Engineer: The target is a Ner winged helix-turn-helix DNA-binding domain-containing protein from Neisseriaceae: MHPEMIKAALRMAGYTLADVAREHQVGESSVRLALRRPSVSGERAIACVMKKPLHELWPDRWTTDGKRIRPRWAHLYKE

The starting binder is an antibody Fv: VH: QVQLVQSGAEVKKPGASVKVSCKASGYTFTNYNMHWVRQAPGQGLEWMGYIYPKDGFTKYNEKFRGKATMTSDTSASTAYMELSSLRSDDTAVYYCARLEPGKTGLAYWGQGTTVTVSS VL: DIVMTQSPSTLSASVGDRVTITCKASQDIFYFLAWYQQKPGKAPKLLISDDNSLQSGVPSRFSGSGSGTEFTLTISSLQPDDFATYFCQQFVMGEITFGQGTKLEIK

The predicted pose of the binder on its target:
Amino acid sequence: MHPEMIKAALRMAGYTLADVAREHQVGESSVRLALRRPSVSGERAIACVMKKPLHELWPDRWTTDGKRIRPRWAHLYKE
Amino acid sequence: QVQLVQSGAEVKKPGASVKVSCKASGYTFTNYNMHWVRQAPGQGLEWMGYIYPKDGFTKYNEKFRGKATMTSDTSASTAYMELSSLRSDDTAVYYCARLEPGKTGLAYWGQGTTVTVSS
Amino acid sequence: DIVMTQSPSTLSASVGDRVTITCKASQDIFYFLAWYQQKPGKAPKLLISDDNSLQSGVPSRFSGSGSGTEFTLTISSLQPDDFATYFCQQFVMGEITFGQGTKLEIK
């Protein structure tokens, strides 16, 4: 899902990124990061608040049964 | 290691109030929500709400709004849950509990505090 | 509000049996589910959280499956220590609800 659609849906639900972070006990930077880049903890928090499956929000990061897809870029940039 | 140690058992009469404490150790108290869960005798678990000690934000299950008041003392690393206008159906074990960050489950639980309300 | 319904309410089984406990959600909760074991006089113990992941120290005979609205907890070979009450729990949209519990009795 496009980052701006996620932000709009959160706003419509009455949630700031800080509210999402508090409720799920993750760093606010991790929640913000998830909108544009892989962040497991931020992604899970957003999905719970939006009441949507992870693979609908990030089909390139999660399988339909909720398992993490190894990010393609991670193995290209790792040390 | 994370530990949650609750105050001792309470016996109260209808109409009284009770304040249960939950002292946390082994982690930075202000960084984590503290959840409260009750269990009436022979019954299941009911989530009551949580407090975020850093700023005092509270979220209540609507069933307990106006009945329960959650507070904390950050200098004592202690969360509190107060029940007002006690009735016999408030007789239960009350637990404090904490999530693992970014997870669904409550991984850490206090030992429980039995509150008995009897005439 | 999301209602979590467990079945059966009571389950009798023998040591060594494979047992399955079912939890149904009134709405899609995807994979945001946890399972607990509770013994009399003790606080609940978290067994499984989220994507059916076992908590540290939980025996491998415990497993979770399912997603969406129907979930199962399976004990592949029942041990005497497994006699307890089991609860499922969801946490979507910032509210926690528990199933009513399943009492597992050894027979």
């Amino acid at each position: 899902m496009h980052p701006e659609m996620i932000k709009a849906a959160l706003r419509m639900a009455g949630y700031t990124l800080a509210d999402v972070a508090r409720e799920h006990q993750v760093g606010e930077s991790s929640v913000r990061l998830a909108l544009r880049r892989p962040s497991v903890s931020g992604e899970r928090a957003i999905a719970c608040v939006m009441k949507k499956p992870l693979h609908e929000l990030w089909p390139d990061r999660w399988t339909t049964d909720g398992k993490r897809i190894r990010p393609r870029w991670a193995h290209l940039y790792k040390e | 290691q994370v530990q949650l140690v609750q105050s001792g058992a309470e016996v109260k009469k209808p109409g009284a109030s009770v304040k249960v404490s939950c002292k946390a150790s082994g982690y930075t108290f202000t960084n984590y929500n503290m959840h409260w869960v009750r269990q009436a005798p022979g019954q299941g678990l009911e989530w009551m709400g949580y407090i975020y000690p850093k700023d005092g934000f509270t979220k209540y299950n609507e069933k307990f709004r106006g009945k329960a008041t959650m507070t904390s003392d950050t200098s004592a690393s202690t969360a509190y849950m107060e029940l007002s206008s006690l009735r016999s159906d408030d007789t239960a074990v009350y637990y404090c509990a904490r999530l693992e960050p970014g997870k669904t489950g409550l991984a850490y639980w206090g030992q429980g505090t039995t509150v008995t309300v009897s005439s | 509000d999301i209602v979590m319904t467990q079945s059966p309410s009571t389950l009798s089984a023998s040591v060594g049996d494979r047992v399955t406990i079912t939890c149904k959600a009134s709405q899609d909760i995807f994979y945001f589910l946890a399972w607990y074991q509770q013994k009399p006089g003790k606080a609940p113990k978290l067994l499984i959280s989220d994507d059916n992941s076992l908590q540290s120290g939980v025996p491998s005979r415990f497993s979770g499956s399912g997603s969406g609205t129907e979930f199962t907890l399976t004990i592949s070979s029942l041990q005497p220590d497994d006699f307890a009450t089991y609860f499922c729990q969801q946490f979507v949209m910032g509210e926690i609800t528990f199933g009513q519990g399943t009492k597992l009795e050894i027979k």

How does it sit?

Analyst: The heavy chain surrounds target Arg22 to Gln25, at a helix end. The light chain covers target Ala47, Cys48 and Lys51 to Leu54, largely with aromatic side chains. Numbering is sequential along each chain. All structures and outcomes are computed, not measured, with effects drawn from comparing predicted interfaces.

Engineer: What comes of heavy-chain tyrosine 32 to asparagine and lysine 103 to arginine?

Analyst: The pair is predicted to boost binding and becomes the running best. Position 32 loses a backbone hydrogen bond to target Gln25, and Arg103 approaches the like-charged target Arg44. Neither explains the gain, but new packing might: heavy-chain Leu99 meets target His24, and light-chain Phe32 meets target Leu54.

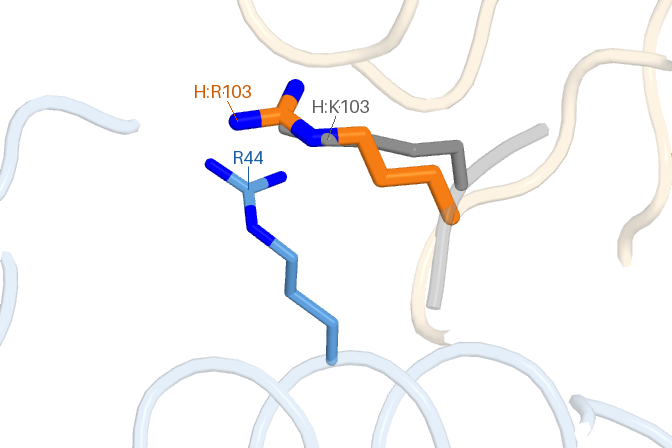
Heavy-chain lysine 103 to arginine near target Arg44, with the old side chain gray, the new orange and the target blue. Each close-up shows one of several predicted models, with close polar atoms joined by dashes; some don't hold up in repeat predictions, and the text doesn't count them.

Engineer: And heavy-chain asparagine 33 to valine?

Analyst: It is superior by the score and carried forward. Valine gives up a hydrogen bond to target Arg22's backbone and rests against that residue instead, still contacting target Gln25. A compact nonpolar group may suit the carbon stems of these polar residues.

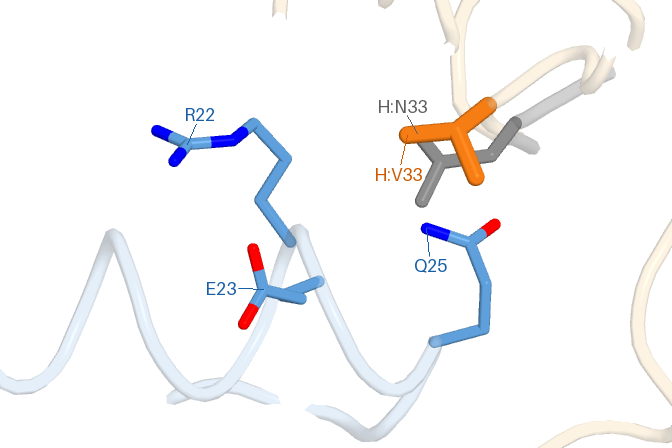
Heavy-chain asparagine 33 to valine, with target Arg22, Glu23 and Gln25.

Engineer: Heavy-chain asparagine 31 to glycine and leucine 99 to threonine?

Analyst: This round is predicted to weaken binding greatly. Glycine loses a glancing contact with target Gln25. Threonine hydrogen-bonds to Gln25 but forfeits leucine's packing against it and target His24. Light-chain contacts with target His24 and Lys51 also vanish, so lost packing may outweigh the new bond.

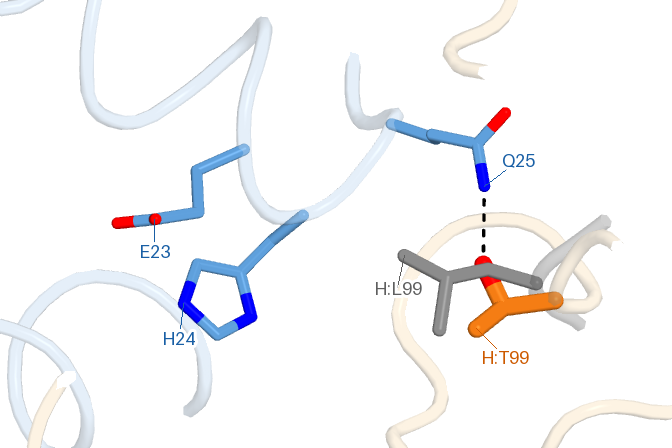
Heavy-chain leucine 99 to threonine, with target Glu23, His24 and Gln25.

Engineer: What about reverting heavy-chain asparagine 32 to tyrosine and valine 33 to asparagine?

Analyst: That is predicted to bind worse. Asn33 hydrogen-bonds to target Arg22 and Gln25, but Tyr32 only grazes Gln25, and contacts elsewhere with target His24 and Leu54 disappear. Again, added hydrogen bonds seem not to compensate.

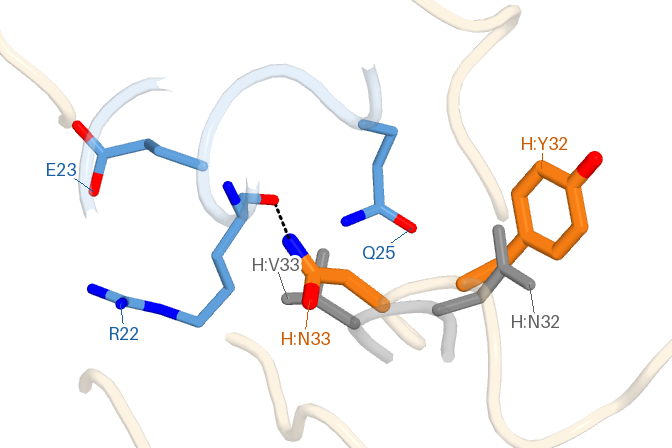
Heavy-chain asparagine 32 to tyrosine and valine 33 to asparagine, with target Arg22 and Gln25.

Engineer: Heavy-chain tyrosine 52 to arginine and phenylalanine 57 to serine?

Analyst: They are predicted to be strongly deleterious. Both rings lie against target Arg22 in the running best, and the variant cannot be placed reliably. Removing that cover while adding positive charge is a plausible cause.

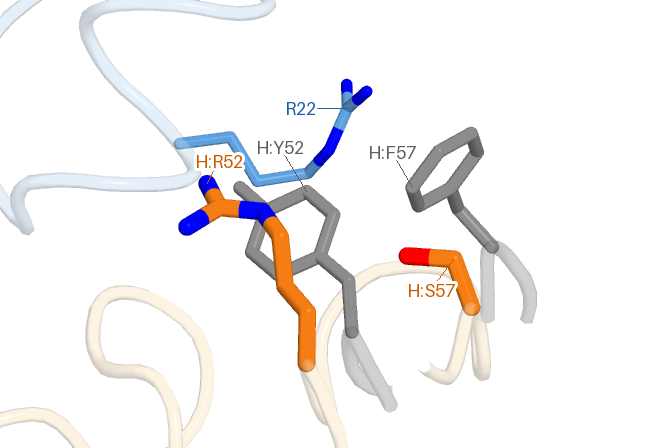
Heavy-chain tyrosine 52 to arginine and phenylalanine 57 to serine, with target Arg22.

Engineer: Light-chain phenylalanine 32 to leucine and aspartate 51 to tyrosine?

Analyst: The result is far inferior by the score. Beforehand, Phe32 covers target Ala47, Cys48 and Leu54, while Asp51 skims target Arg44. Leucine may underfill that nonpolar patch, but the new arrangement is too uncertain to tell.

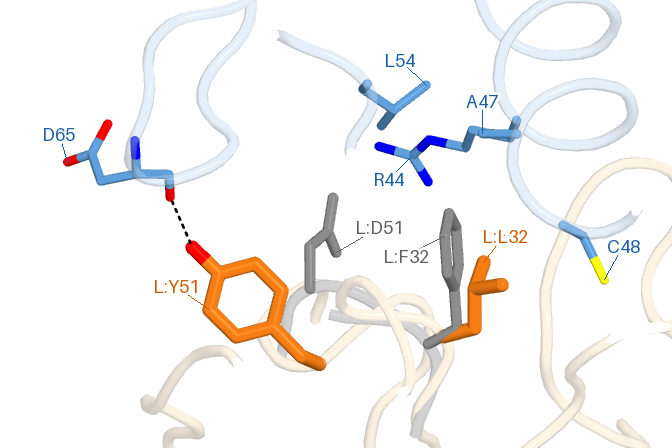
Light-chain phenylalanine 32 to leucine and aspartate 51 to tyrosine, with target Arg44, Cys48 and Leu54.

Engineer: How does heavy-chain tyrosine 50 to phenylalanine fare?

Analyst: It is predicted to diminish binding. The ring still meets target Glu23, but hydrogen bonds to target Arg22 and Glu23 go. Since only a hydroxyl is removed, those bonds probably matter.

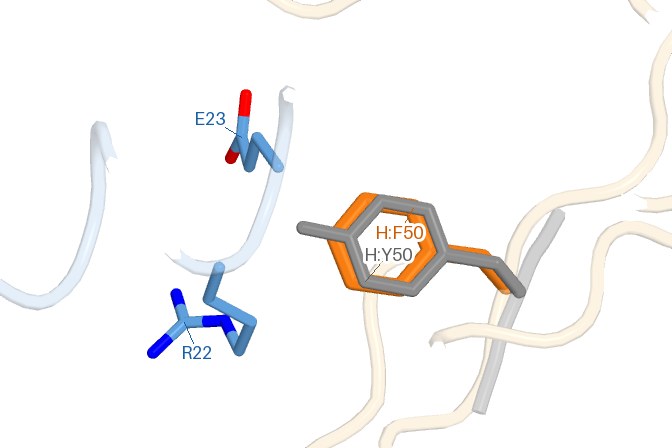
Heavy-chain tyrosine 50 to phenylalanine, with target Arg22 and Glu23.

Engineer: Heavy-chain phenylalanine 57 to tryptophan and arginine 103 to glutamine?

Analyst: This variant is predicted to bind far worse. It enlarges a ring touching target Arg22 and removes a like charge near target Arg44. No dependable pose emerges, so contacts cannot explain the drop.

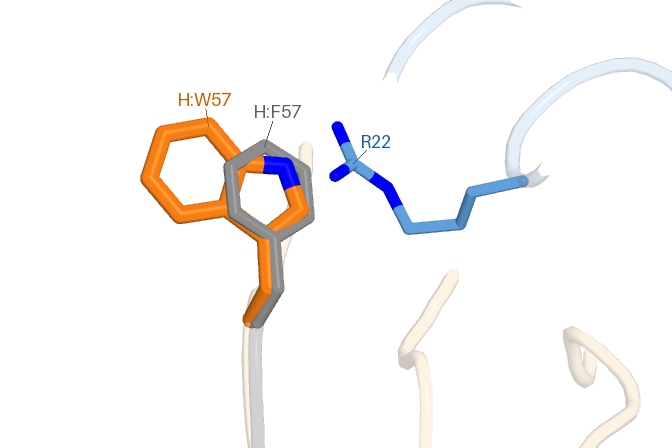
Heavy-chain phenylalanine 57 to tryptophan, with target Arg22.

Engineer: Heavy-chain asparagine 31 to aspartate with light-chain aspartate 50 to tyrosine?

Analyst: Together they are predicted to weaken binding. Position 31 still just brushes target Gln25. The tyrosine turns a faint contact with target Arg44 into packing, but the light chain loses some packing against target Glu23, Lys51 and Leu54, perhaps a poor exchange.

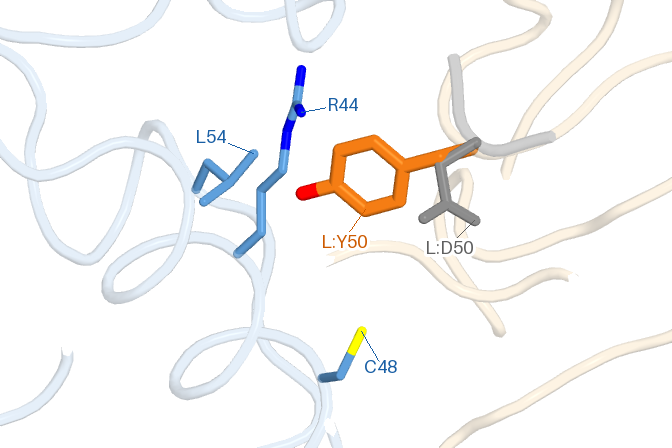
Light-chain aspartate 50 to tyrosine, with target Arg44, Cys48 and Leu54.

Engineer: Light-chain phenylalanine 32 to tryptophan and methionine 93 to glycine?

Analyst: These mutations are predicted to strengthen binding and join the running best. Tryptophan keeps target Ala47, Cys48 and Leu54 and also reaches Lys52. Glycine retains the backbone hydrogen bond to target Cys48, although both it and light-chain Gln27 lose touch with target Lys51. The broader ring may help, but neither mutation is isolated.

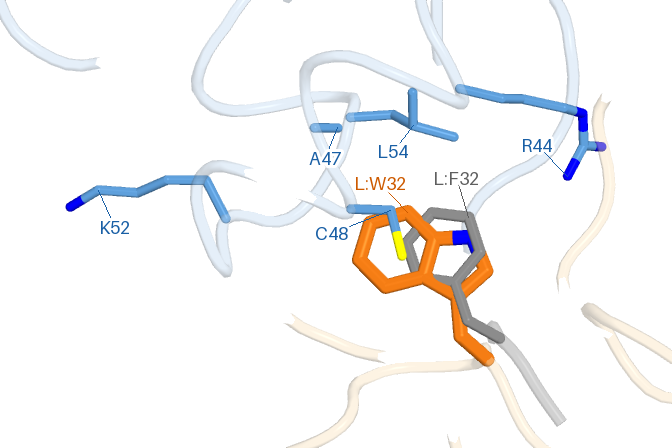
Light-chain phenylalanine 32 to tryptophan, with target Ala47, Cys48, Lys52 and Leu54.

Engineer: And heavy-chain valine 33 to tyrosine?

Analyst: It is predicted to diminish binding sharply. Tyrosine keeps the packing against target Arg22 and Gln25 and adds a hydrogen bond to Arg22. Other polar contacts form too, yet heavy-chain Tyr50 loses its hydrogen bonds and heavy-chain Asn32 its packing. The bulk probably disturbs these neighbours.

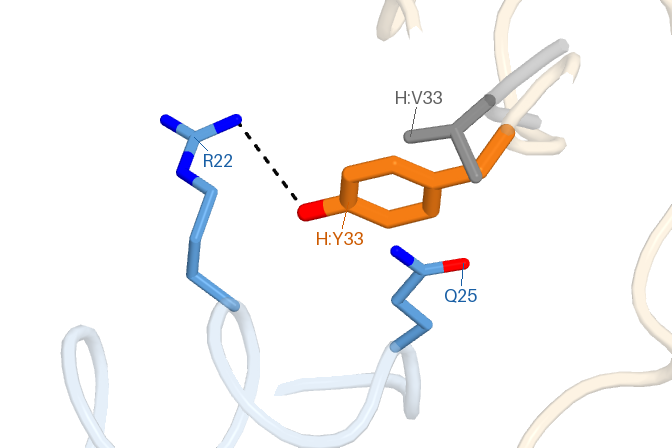
Heavy-chain valine 33 to tyrosine, with target Arg22 and Gln25 and the old binder overlaid on the new pose.

Engineer: Heavy-chain valine 33 to aspartate with light-chain tryptophan 32 to phenylalanine?

Analyst: By the score, that is inferior. Aspartate adds hydrogen bonds to target Gln25. Phenylalanine touches target Arg44 and Cys48 but leaves Ala47, Lys52 and Leu54. Either the smaller ring or the cost of burying a charge could be responsible.

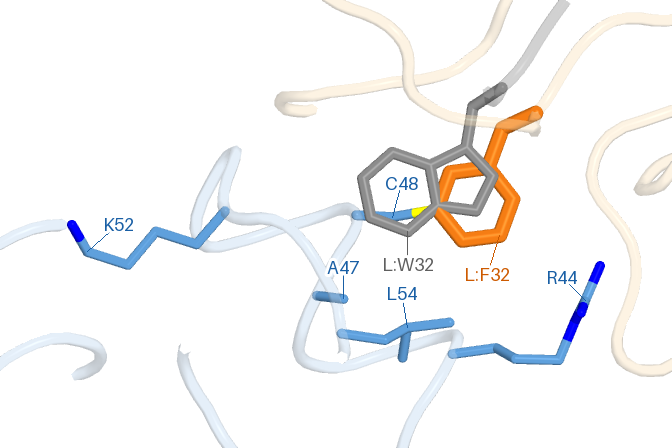
Light-chain tryptophan 32 to phenylalanine, with target Arg44, Ala47, Cys48, Lys52 and Leu54.

Engineer: Light-chain phenylalanine 91 to asparagine and valine 92 to aspartate?

Analyst: The combination is predicted to be highly deleterious. Polar groups replace nonpolar ones lying against target Glu23, His24 and Lys51. That packing may be needed, though the variant's placement is too doubtful to read.

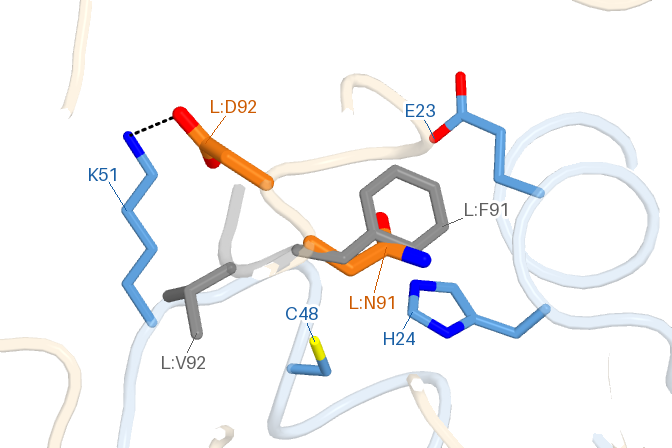
Light-chain phenylalanine 91 to asparagine and valine 92 to aspartate, with target Glu23, His24 and Lys51.

Engineer: Heavy-chain tyrosine 52 to arginine with light-chain valine 92 to proline?

Analyst: It is predicted to bind much worse. Arginine still touches target Arg22 but probably repels it. Proline keeps little of valine's contact with target Lys51 and may reshape its loop, since neighbouring Gly93 loses its backbone bond to target Cys48.

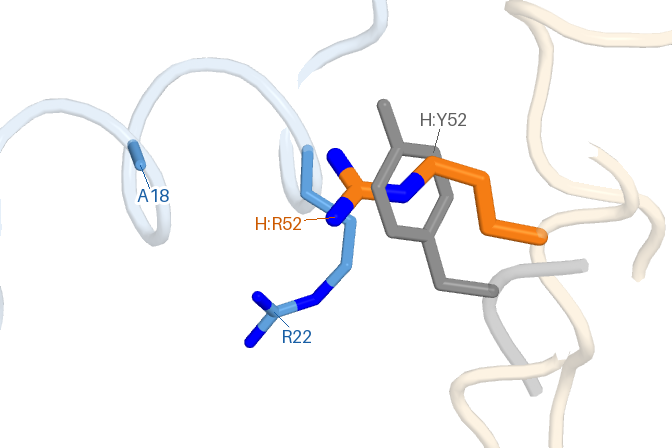
Heavy-chain tyrosine 52 to arginine, with target Ala18 and Arg22.

Engineer: What if heavy-chain valine 33 to tyrosine accompanies light-chain valine 92 to proline?

Analyst: That is far inferior by the score. Tyrosine again bonds to target Arg22 while heavy-chain Tyr50 loses its hydrogen bonds. Proline leaves target Lys51 and only grazes His24 and Cys48. Tyrosine alone already gives a large predicted loss, so proline's share is unclear.

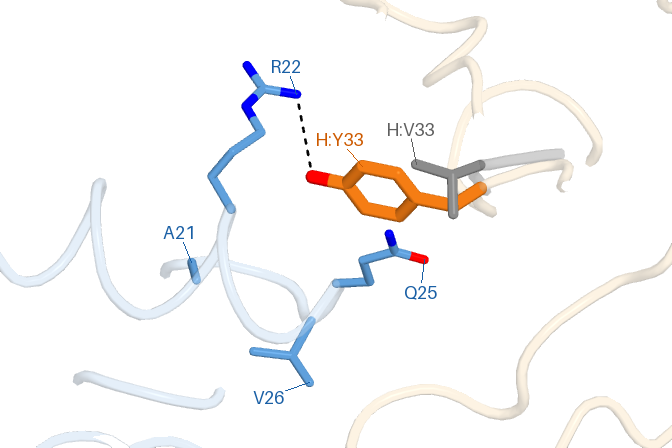
Heavy-chain valine 33 to tyrosine, with target Ala21, Arg22, Gln25 and Val26 and the old binder overlaid on the new pose.

Engineer: Light-chain phenylalanine 91 to glycine and glycine 93 to tyrosine?

Analyst: They are predicted to weaken binding. Position 91 stops covering target Glu23 and His24, and position 93 trades its backbone bond with target Cys48 for packing against target Lys51. A new salt bridge from light-chain Asp50 to target Arg44 apparently cannot compensate.

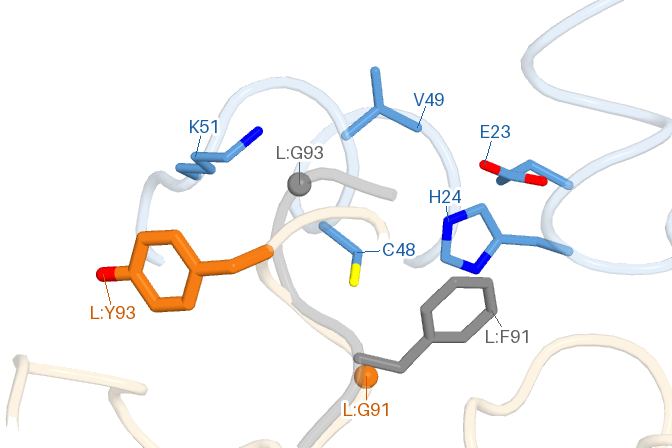
Light-chain phenylalanine 91 to glycine and glycine 93 to tyrosine, with target His24, Cys48 and Lys51.

Engineer: Which design is best overall?

Analyst: The one carrying heavy-chain Asn32, Val33 and Arg103 with light-chain Trp32 and Gly93: VH: QVQLVQSGAEVKKPGASVKVSCKASGYTFTNNVMHWVRQAPGQGLEWMGYIYPKDGFTKYNEKFRGKATMTSDTSASTAYMELSSLRSDDTAVYYCARLEPGRTGLAYWGQGTTVTVSS VL: DIVMTQSPSTLSASVGDRVTITCKASQDIFYWLAWYQQKPGKAPKLLISDDNSLQSGVPSRFSGSGSGTEFTLTISSLQPDDFATYFCQQFVGGEITFGQGTKLEIK

It is predicted to bind far better than the start, with moderate confidence in the modelled interface.

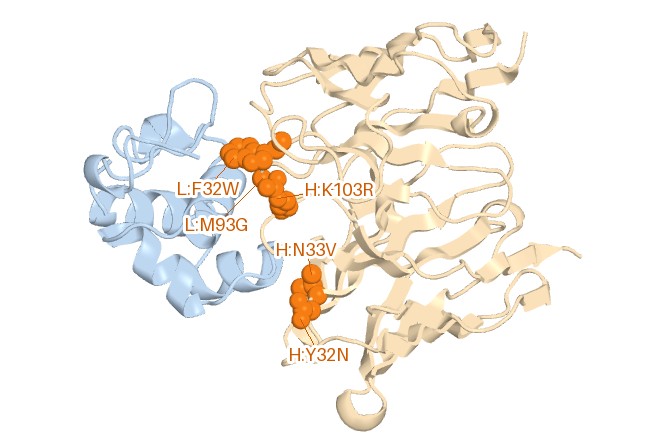
The final complex, with the target pale blue, the binder pale orange and changed side chains as orange spheres.

Engineer: What does this target want from a binder?

Analyst: Around target Arg22 to Gln25, the predictions favor a compact nonpolar residue at heavy-chain 33 and a tyrosine hydroxyl at heavy-chain 50, both supported by single mutations. Paired mutations suggest keeping heavy-chain Tyr52 and Phe57 against target Arg22, and heavy-chain Leu99 and light-chain Phe91 against target His24. Heavy-chain Lys59, never varied, supplies a salt bridge to target Glu23.

Around target Ala47 to Leu54, they favor a broad aromatic at light-chain 32, valine at light-chain 92 and a backbone bond from light-chain 93 to target Cys48. They disfavor bulk at heavy-chain 33, positive charge beside target Arg22, and giving up nonpolar packing for extra polar contacts.